Designing a Minibinder Against MreC

A glutamate stands among the leucines and valines of a long helix in the cell shape protein MreC from Candidatus Zambryskibacteria, placing a negative charge beside a greasy stripe. The starting design, a 66-residue minibinder, lays two helices along that stripe. All structures and outcomes here come from computational predictions judged at the interface, and none has been measured.

Target sequence: MLYQIGVISMVKNGIASAKILFYNKSELAKENAELKERVIFLETTVTLLENNIISQHEGKNVITARVLSRPPENPYDMLTVSIESGGVAKVGSPAFLPNGLLAGRVSESSGKEAKVKLFSTVNEKTSAILERNSVPVETIGLGGGNFKVRVSRDVSVEKEDKILFSKSHDLLAVVEDISMNPTDPFKDILAKSPLNIFTIELFLIEP

Starting binder sequence: MEEYRAARQKVIRSYEDAVVSLRQFLSEKSSGSSSFEELKEKLKKARSNIKKSKKYYEELKELENQ

Predicted complex (target, then binder):
Amino acid sequence: MLYQIGVISMVKNGIASAKILFYNKSELAKENAELKERVIFLETTVTLLENNIISQHEGKNVITARVLSRPPENPYDMLTVSIESGGVAKVGSPAFLPNGLLAGRVSESSGKEAKVKLFSTVNEKTSAILERNSVPVETIGLGGGNFKVRVSRDVSVEKEDKILFSKSHDLLAVVEDISMNPTDPFKDILAKSPLNIFTIELFLIEP
Amino acid sequence: MEEYRAARQKVIRSYEDAVVSLRQFLSEKSSGSSSFEELKEKLKKARSNIKKSKKYYEELKELENQ
């Protein structure tokens, strides 16, 4: 920080030494690529918020909730949110990302604050289906965006298969690993949420 | 080099301005006192700053490739 401040000051007053120009250009390029990704994410967010206010203006109500805290400050797969508009969030109401993906449900609500529990929360059970063959399954949250599914060894499943919510058929998780003991009539599936809990800034909650 | 650092600062500043506009939108929306048109204008300002940031990033990439 102090080194960067010194460089900025020299730029304003002119560069006194070529040594200031030795800053690693490769590291700056990596930081710039990360900045680009942040700009793209912000653009997506603005687009979705535009669509949201148009929908609300045309008579569709939704509660907008801004993320106040997330892991690691919170227990994994729980987010604290501020209710920004649209009324009071009801416990059990579905919470969506701006892109329409169902992320979780309201687990606590107190006036202007609420907690959103993601489906990957430890021991959270969710009715689902395997996209490959429409076999009904139950996901069990493992925390950290991870799920476990246990199915008969005869059920066809492969890495990268999609697991969908049973009712909406929206994406719930993607198969990451499959393990099976030779004598076990069942196999264990490890799956990952498509959500990035470190980048979620906003939920749209059904009233 | 001064040109490189100045270009990078333009990307950062325009991104930060977009973030400020977005936070103002969220605040005004939660207050309930802003009209649809006022909220729409705040998001338009955020989008304008995002367009500037993308333009400046393209300029920065040209300097990286020299």

Every mutation is in the binder. Each trial is compared with the parent sequence, meaning the best design up to that point.

Trial 1. Q: What does Phe36→Glu + Ile50→Leu do? A: It scores far below the parent sequence. Binder Phe36 covers target Ile53, Ile54 and His57, whereas glutamate reaches only Ile53. Binder Leu50 trades target Val46 for Val39, and the binder shifts. The contacts do not show which mutation causes the drop.

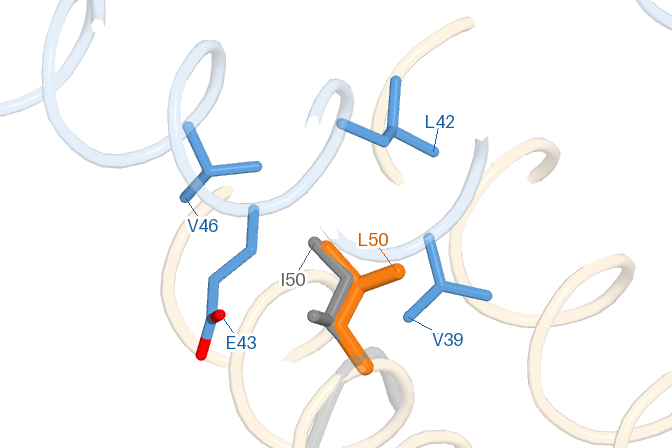
Ile50→Leu near target Val39, Leu42, Glu43 and Val46, with the old binder overlaid on the new pose (old side chain gray, new orange, target residues blue). Throughout, dashed lines are the polar contacts of just the one model drawn; the discussion ignores those that don't recur across predictions.

Trial 2. Q: How does Phe25→Tyr + Phe36→Glu fare? A: This pair also scores far below the parent sequence. The two phenylalanines originally cover target Leu49, Ile53, Ile54 and His57. Both replacements are more polar, but the variant cannot be placed reliably, so there are no new contacts to explain the result.

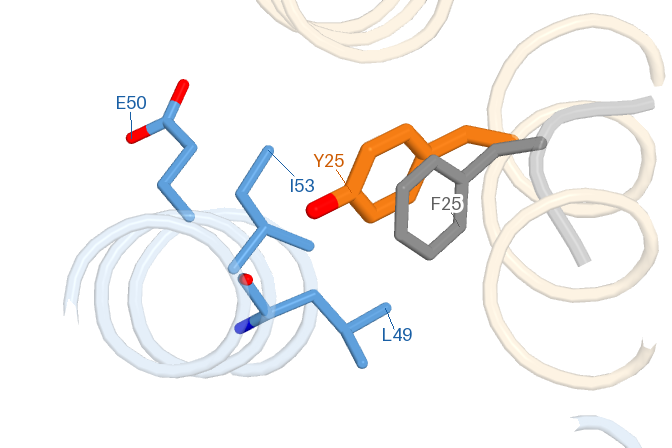
Phe25→Tyr, overlaid on the earlier pose, near target Leu49, Glu50 and Ile53.

Trial 3. Q: What comes of Arg8→Asn + Arg23→Ile + Leu26→Phe? A: The design scores about level with the parent sequence, which stays. Binder Asn8 keeps a hydrogen bond to target Asn32 but loses arginine's contact with Leu28 and salt bridge to Glu31. In a shifted pose, binder Ile23 meets target Val11, and binder Phe26 meets target Tyr3, Gln4, Val7 and Leu49. Gains and losses may cancel.

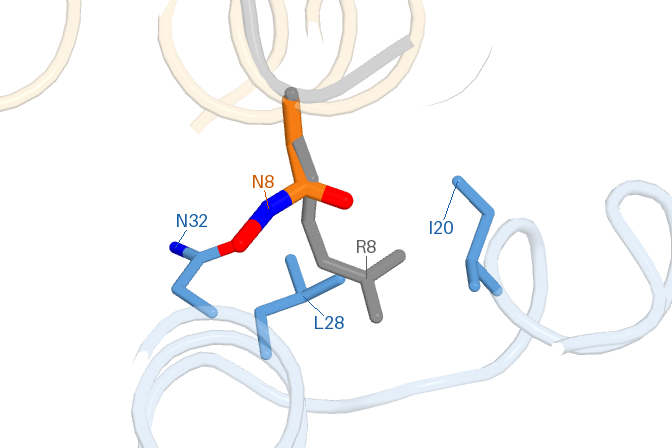
Arg8→Asn near target Ile20, Leu28 and Asn32, with the old binder overlaid on the new pose.

Trial 4. Q: What about Arg23→Ile + Leu26→Phe + Tyr57→Leu? A: It scores above the parent sequence, and all three mutations carry forward. Two positions without steady partners find them as the pose shifts: Ile23 lies against target Arg66 and Glu84, and Phe26 settles among target Leu49, Pro98, Leu202 and Leu204. Binder Leu57 trades target Asn32 for Val39, while binder Tyr15 and Val19 reach target Glu201. An aromatic ring in a nonpolar patch plausibly helps, though no single mutation can be credited.

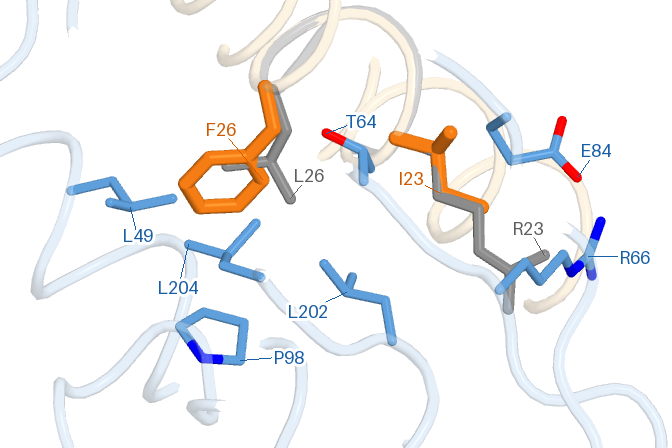
Leu26→Phe and Arg23→Ile near target Leu49, Arg66, Glu84, Pro98, Leu202 and Leu204, with the old binder overlaid on the new pose.

Trial 5. Q: Where does Ile23→Glu + Arg47→Lys land? A: It scores below the parent sequence. Binder Glu23 leaves target Arg66 and Glu84 to pair with Lys12. Binder Lys47 keeps the salt bridge to target Glu50 but lacks arginine's links to Glu43 and Thr47. The binder also moves and loses target Glu201, so one new charge pair probably cannot cover the losses.

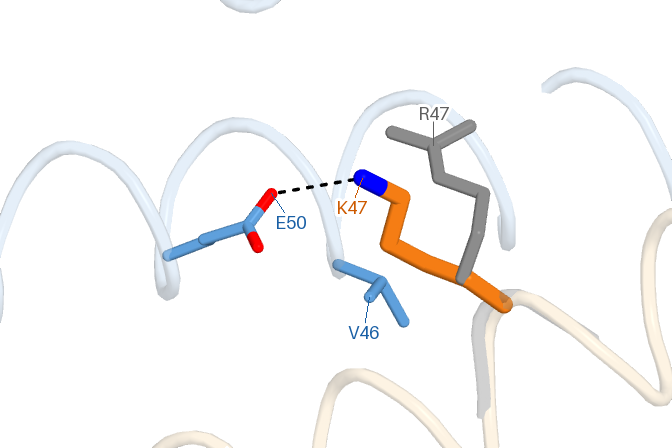
Arg47→Lys near target Val46 and Glu50, with the old binder overlaid on the new pose.

Trial 6. Q: What follows from Leu39→Ile + Ile50→Leu? A: The pair scores above the parent sequence and is kept. Binder position 39 gives up a faint contact with target Ile53 and His57. Leu50 touches target Leu42, Glu43 and Val46 just as isoleucine does, and binder Leu43 gains target Val46. A subtly better fit is possible, but the contacts explain little.

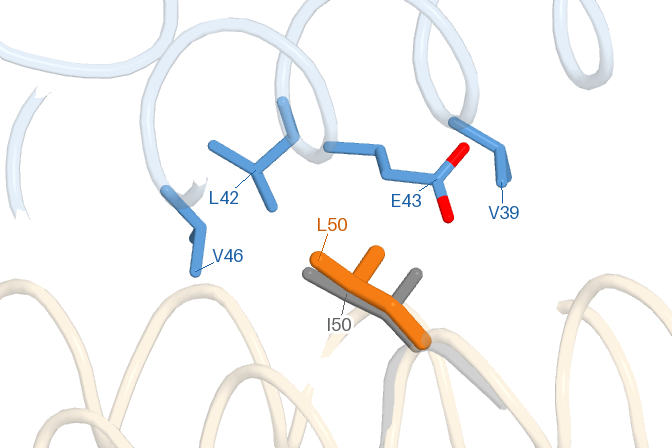
Ile50→Leu near target Val39, Leu42, Glu43 and Val46.

Trial 7. Q: How does Val19→Tyr + Phe25→Ile compare? A: It scores far below the parent sequence. Binder Tyr19 adds target Leu42, Arg66 and a hydrogen bond to the Glu201 backbone. However, Ile25 only grazes target Leu49, where phenylalanine covers Leu49, Ile53 and Gln56. Binder Ile23, Phe26 and Ser27 lose target Arg66, Pro98 and Ser85 respectively, suggesting that the redistributed bulk unsettles this stretch of helix.

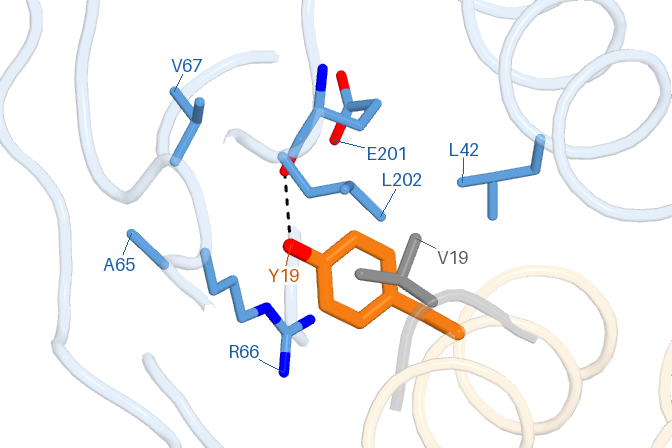
Val19→Tyr near target Leu42, Arg66 and Glu201.

Trial 8. Q: What happens with Ser30→Glu + Arg47→Ala? A: The variant scores far below the parent sequence. Alanine cannot reproduce binder Arg47's salt bridges to target Glu43 and Glu50 or its hydrogen bond to Thr47. Binder Glu30 holds the target backbone at Val62 but releases Lys60. Losing the arginine network is a likely cost, although the two mutations are not tested separately.

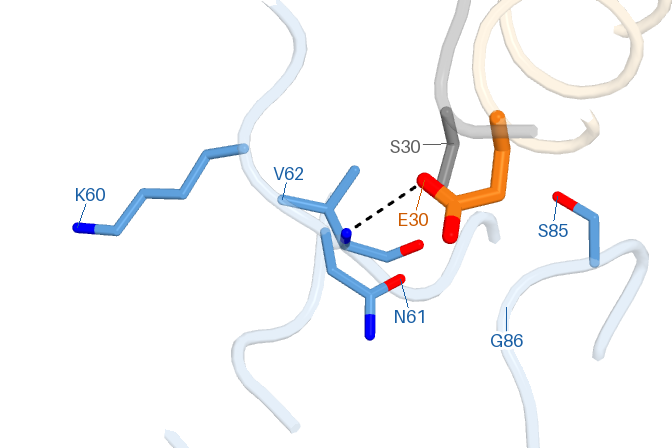
Ser30→Glu near target Lys60, Asn61 and Val62.

Trial 9. Q: What is the effect of Ser27→Lys + Lys29→Leu? A: Together they score far below the parent sequence. Binder Lys27 touches target Ser85 without serine's hydrogen bond, and Leu29 adds target His57 to Gln56. Binder Phe36 loses target His57, and binder Leu43 loses target Val46. These modest changes do not readily explain so large a fall.

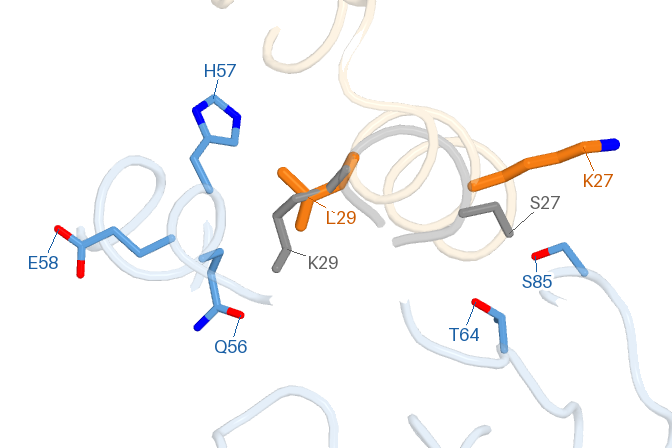
Lys29→Leu and Ser27→Lys near target Gln56, His57 and Ser85.

Trial 10. Q: How does Val20→Asp + Phe36→Glu fare? A: It scores above the parent sequence, and both mutations are kept. Binder Val20 hardly reaches target Arg66, but Asp20 forms a salt bridge with it, taking over from binder Glu16. Glu36 gives up target Ile53 and His57, while binder Leu22 and Ile23 gain target Leu202. The new pairing and packing may outweigh the lost ring. Phe36→Glu also appears in two early losses, so its context seems to matter.

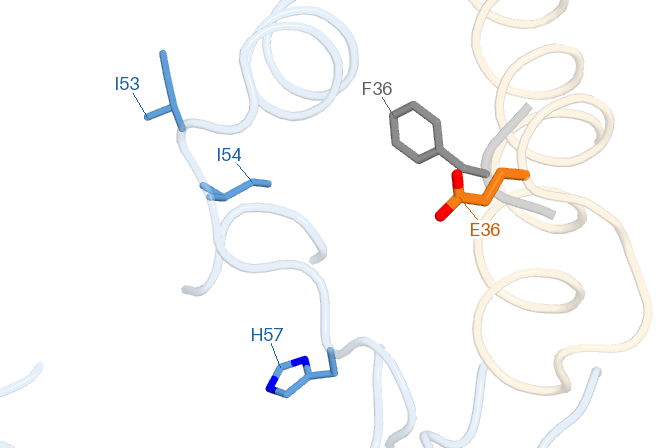
Phe36→Glu near target Ile53, Ile54 and His57.

Trial 11. Q: What does Arg47→Asp + Leu60→Asp do? A: The result scores far below the parent sequence. No dependable binding arrangement emerges. In the parent sequence, binder Arg47 bridges target Glu43 and Glu50, while Leu60 only brushes target Asn32. An aspartate facing those glutamates would probably be repelled, though the second mutation may contribute.

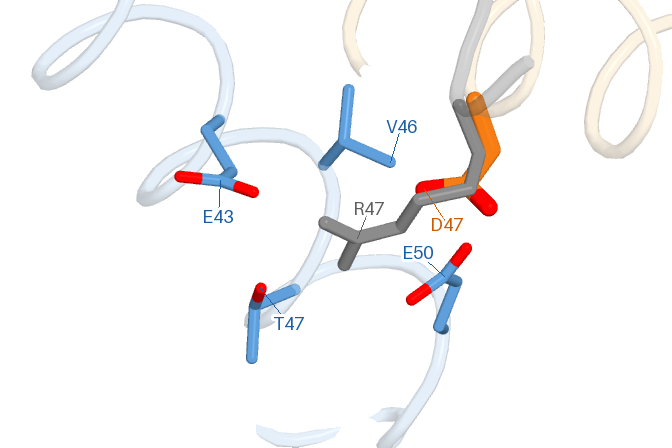
Arg47→Asp, overlaid on the earlier pose, near target Glu43, Val46, Thr47 and Glu50.

Trial 12. Q: What comes of Ala18→Gly + Leu50→His? A: This design scores below the parent sequence. Binder His50 gains a hydrogen bond to target Glu43 but loses leucine's contact with Val39 and Val46. Position 18 skims target Leu42 either way. A polar ring may suit the greasy stripe poorly, and glycine tends to loosen helices.

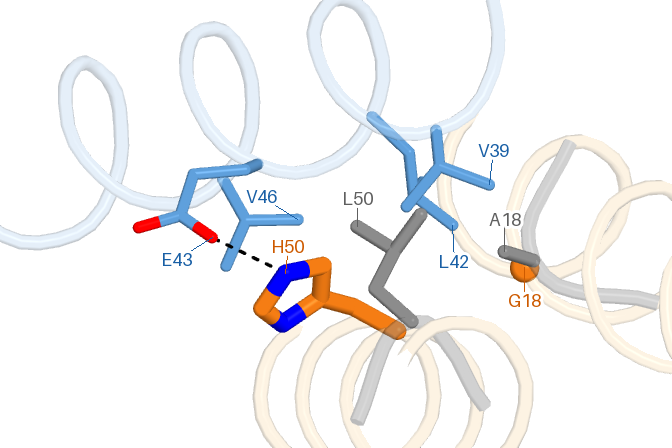
Leu50→His and Ala18→Gly near target Val39, Leu42, Glu43 and Val46.

Trial 13. Q: Where does Arg8→Phe + Leu22→Val + Glu64→Arg land? A: It scores roughly even with the parent sequence and is not kept. Binder Phe8 exchanges a salt bridge to target Glu31 for contact with Ser17 and Ile20. The shorter Val22 scarcely reaches target Leu42 and Leu202. Binder Arg64 leaves target Asn32 for Lys25, Leu28 and Ala29. These exchanges appear to balance.

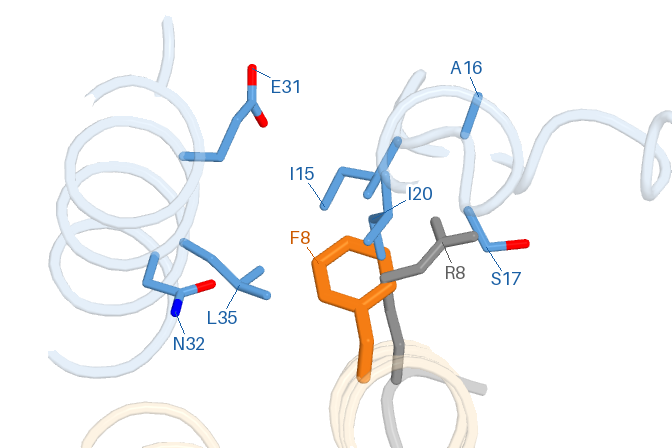
Arg8→Phe near target Ser17, Ile20 and Glu31.

Trial 14. Q: What about Ala46→Gln + Leu50→Ser + Glu64→Ala? A: The trio scores below the parent sequence. Binder Gln46 rests on target Val46, but Ser50 retains only target Leu42, dropping Val39, Glu43 and Val46. Binder Ala64 loses the hydrogen bond to target Asn32. As with histidine, the result is consistent with position 50 preferring a sizeable nonpolar side chain.

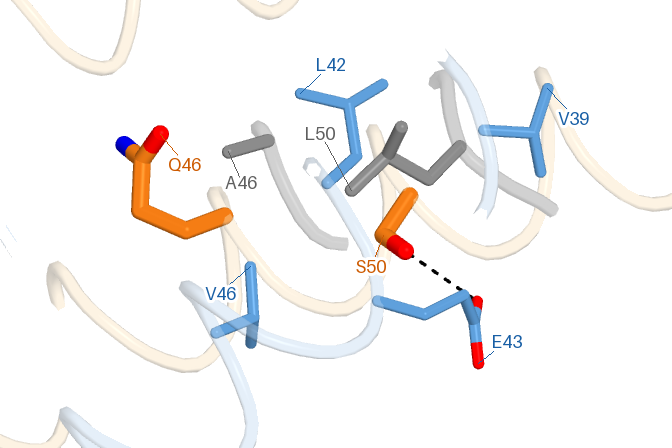
Leu50→Ser and Ala46→Gln near target Val39, Leu42, Glu43 and Val46.

Trial 15. Q: How does Ser27→Lys + Ser30→Gly compare? A: It scores on a par with the parent sequence, which stays. The binder serines' hydrogen bonds to target Ser85 and the Val62 backbone disappear. Binder Lys27 forms a salt bridge with target Glu84, which may compensate.

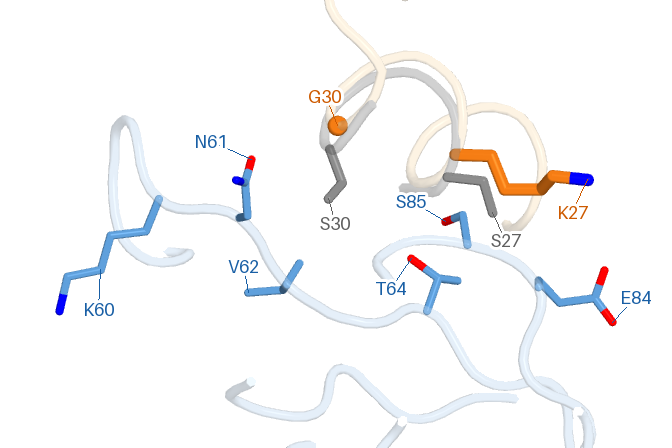
Ser27→Lys and Ser30→Gly near target Val62, Glu84 and Ser85.

Trial 16. Q: What happens with Ser27→Lys + Lys29→Leu + Ser34→Ala? A: The variant scores about level with the parent sequence and is set aside. Binder Lys27 lies against target Glu84 and Ser85, Leu29 meets target His57, and loop position 34 still has no steady partner. The first two mutations cost heavily in trial 9. Either Ala34 or the changed parent sequence could make the difference.

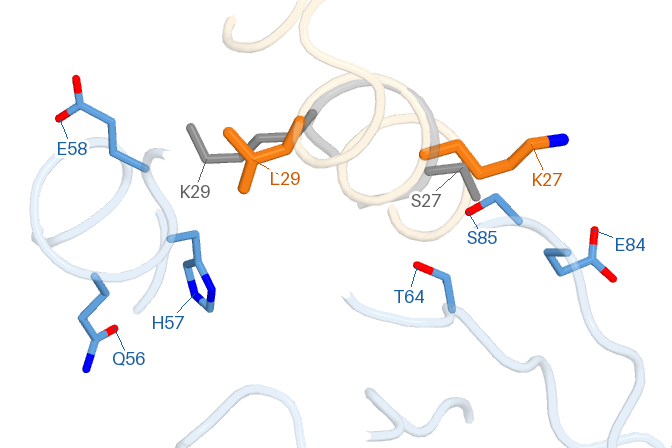
Lys29→Leu and Ser27→Lys near target His57, Glu84 and Ser85.

Trial 17. Q: What follows from Ser27→Lys + Ser30→Gly + Ser53→Ala? A: Again the design scores alongside the parent sequence without replacing it. Binder Ala53 touches target Val39 as serine does. The hydrogen bonds from binder positions 27 and 30 go, this time with no salt bridge in return, suggesting that they matter little in this setting.

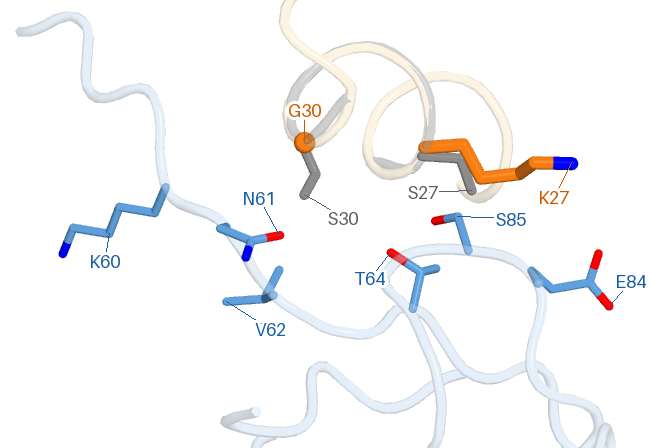
Ser27→Lys and Ser30→Gly near target Lys60, Asn61, Val62, Glu84 and Ser85.

Trial 18. Q: What is the effect of Phe25→Trp + Arg47→Tyr? A: It scores below the parent sequence. Binder Trp25 touches target Leu49 like phenylalanine and finds no extra partner. Binder Tyr47 keeps target Val46 but loses the polar links to Glu43, Thr47 and Glu50, which is the likelier cost.

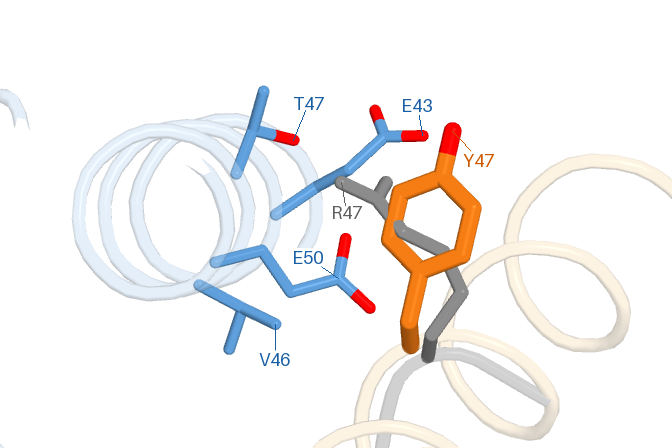
Arg47→Tyr near target Glu43, Val46, Thr47 and Glu50.

The best design comes from trial 10 and carries Val20→Asp + Arg23→Ile + Leu26→Phe + Phe36→Glu + Leu39→Ile + Ile50→Leu + Tyr57→Leu. It scores far above the start, with a confidently predicted interface.

Final binder sequence: MEEYRAARQKVIRSYEDAVDSLIQFFSEKSSGSSSEEEIKEKLKKARSNLKKSKKYLEELKELENQ

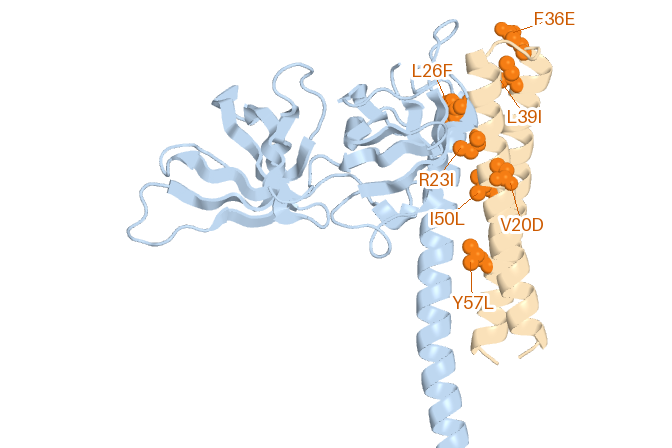
The final complex, with the target pale blue, the binder pale orange and side chains that differ from the start as orange spheres.

What does this target want from a binder? The predictions favor nonpolar cover along its helix, from Leu35 through Val39, Leu42 and Val46 to Leu49. Binder Val11, Ile12, Tyr15, Phe25, Leu43, Leu50 and Leu57 supply it. They also favor reaching the neighboring strands and loops, with an aromatic Phe26 against target Pro98, Leu202 and Leu204, a nonpolar Ile23 beside it, and an acidic Asp20 facing target Arg66. At binder position 47 they favor arginine, whose broad, charged tip links target Glu43, Thr47 and Glu50. Every design that replaces it scores lower, even with lysine.

The predictions weigh against polar residues at binder position 50 and against pairing a bulkier residue at 19 with a smaller one at 25. Binder positions 8, 27, 30, 53 and 64 tolerate change in some combinations. Because every trial combines mutations, each of these preferences remains an inference.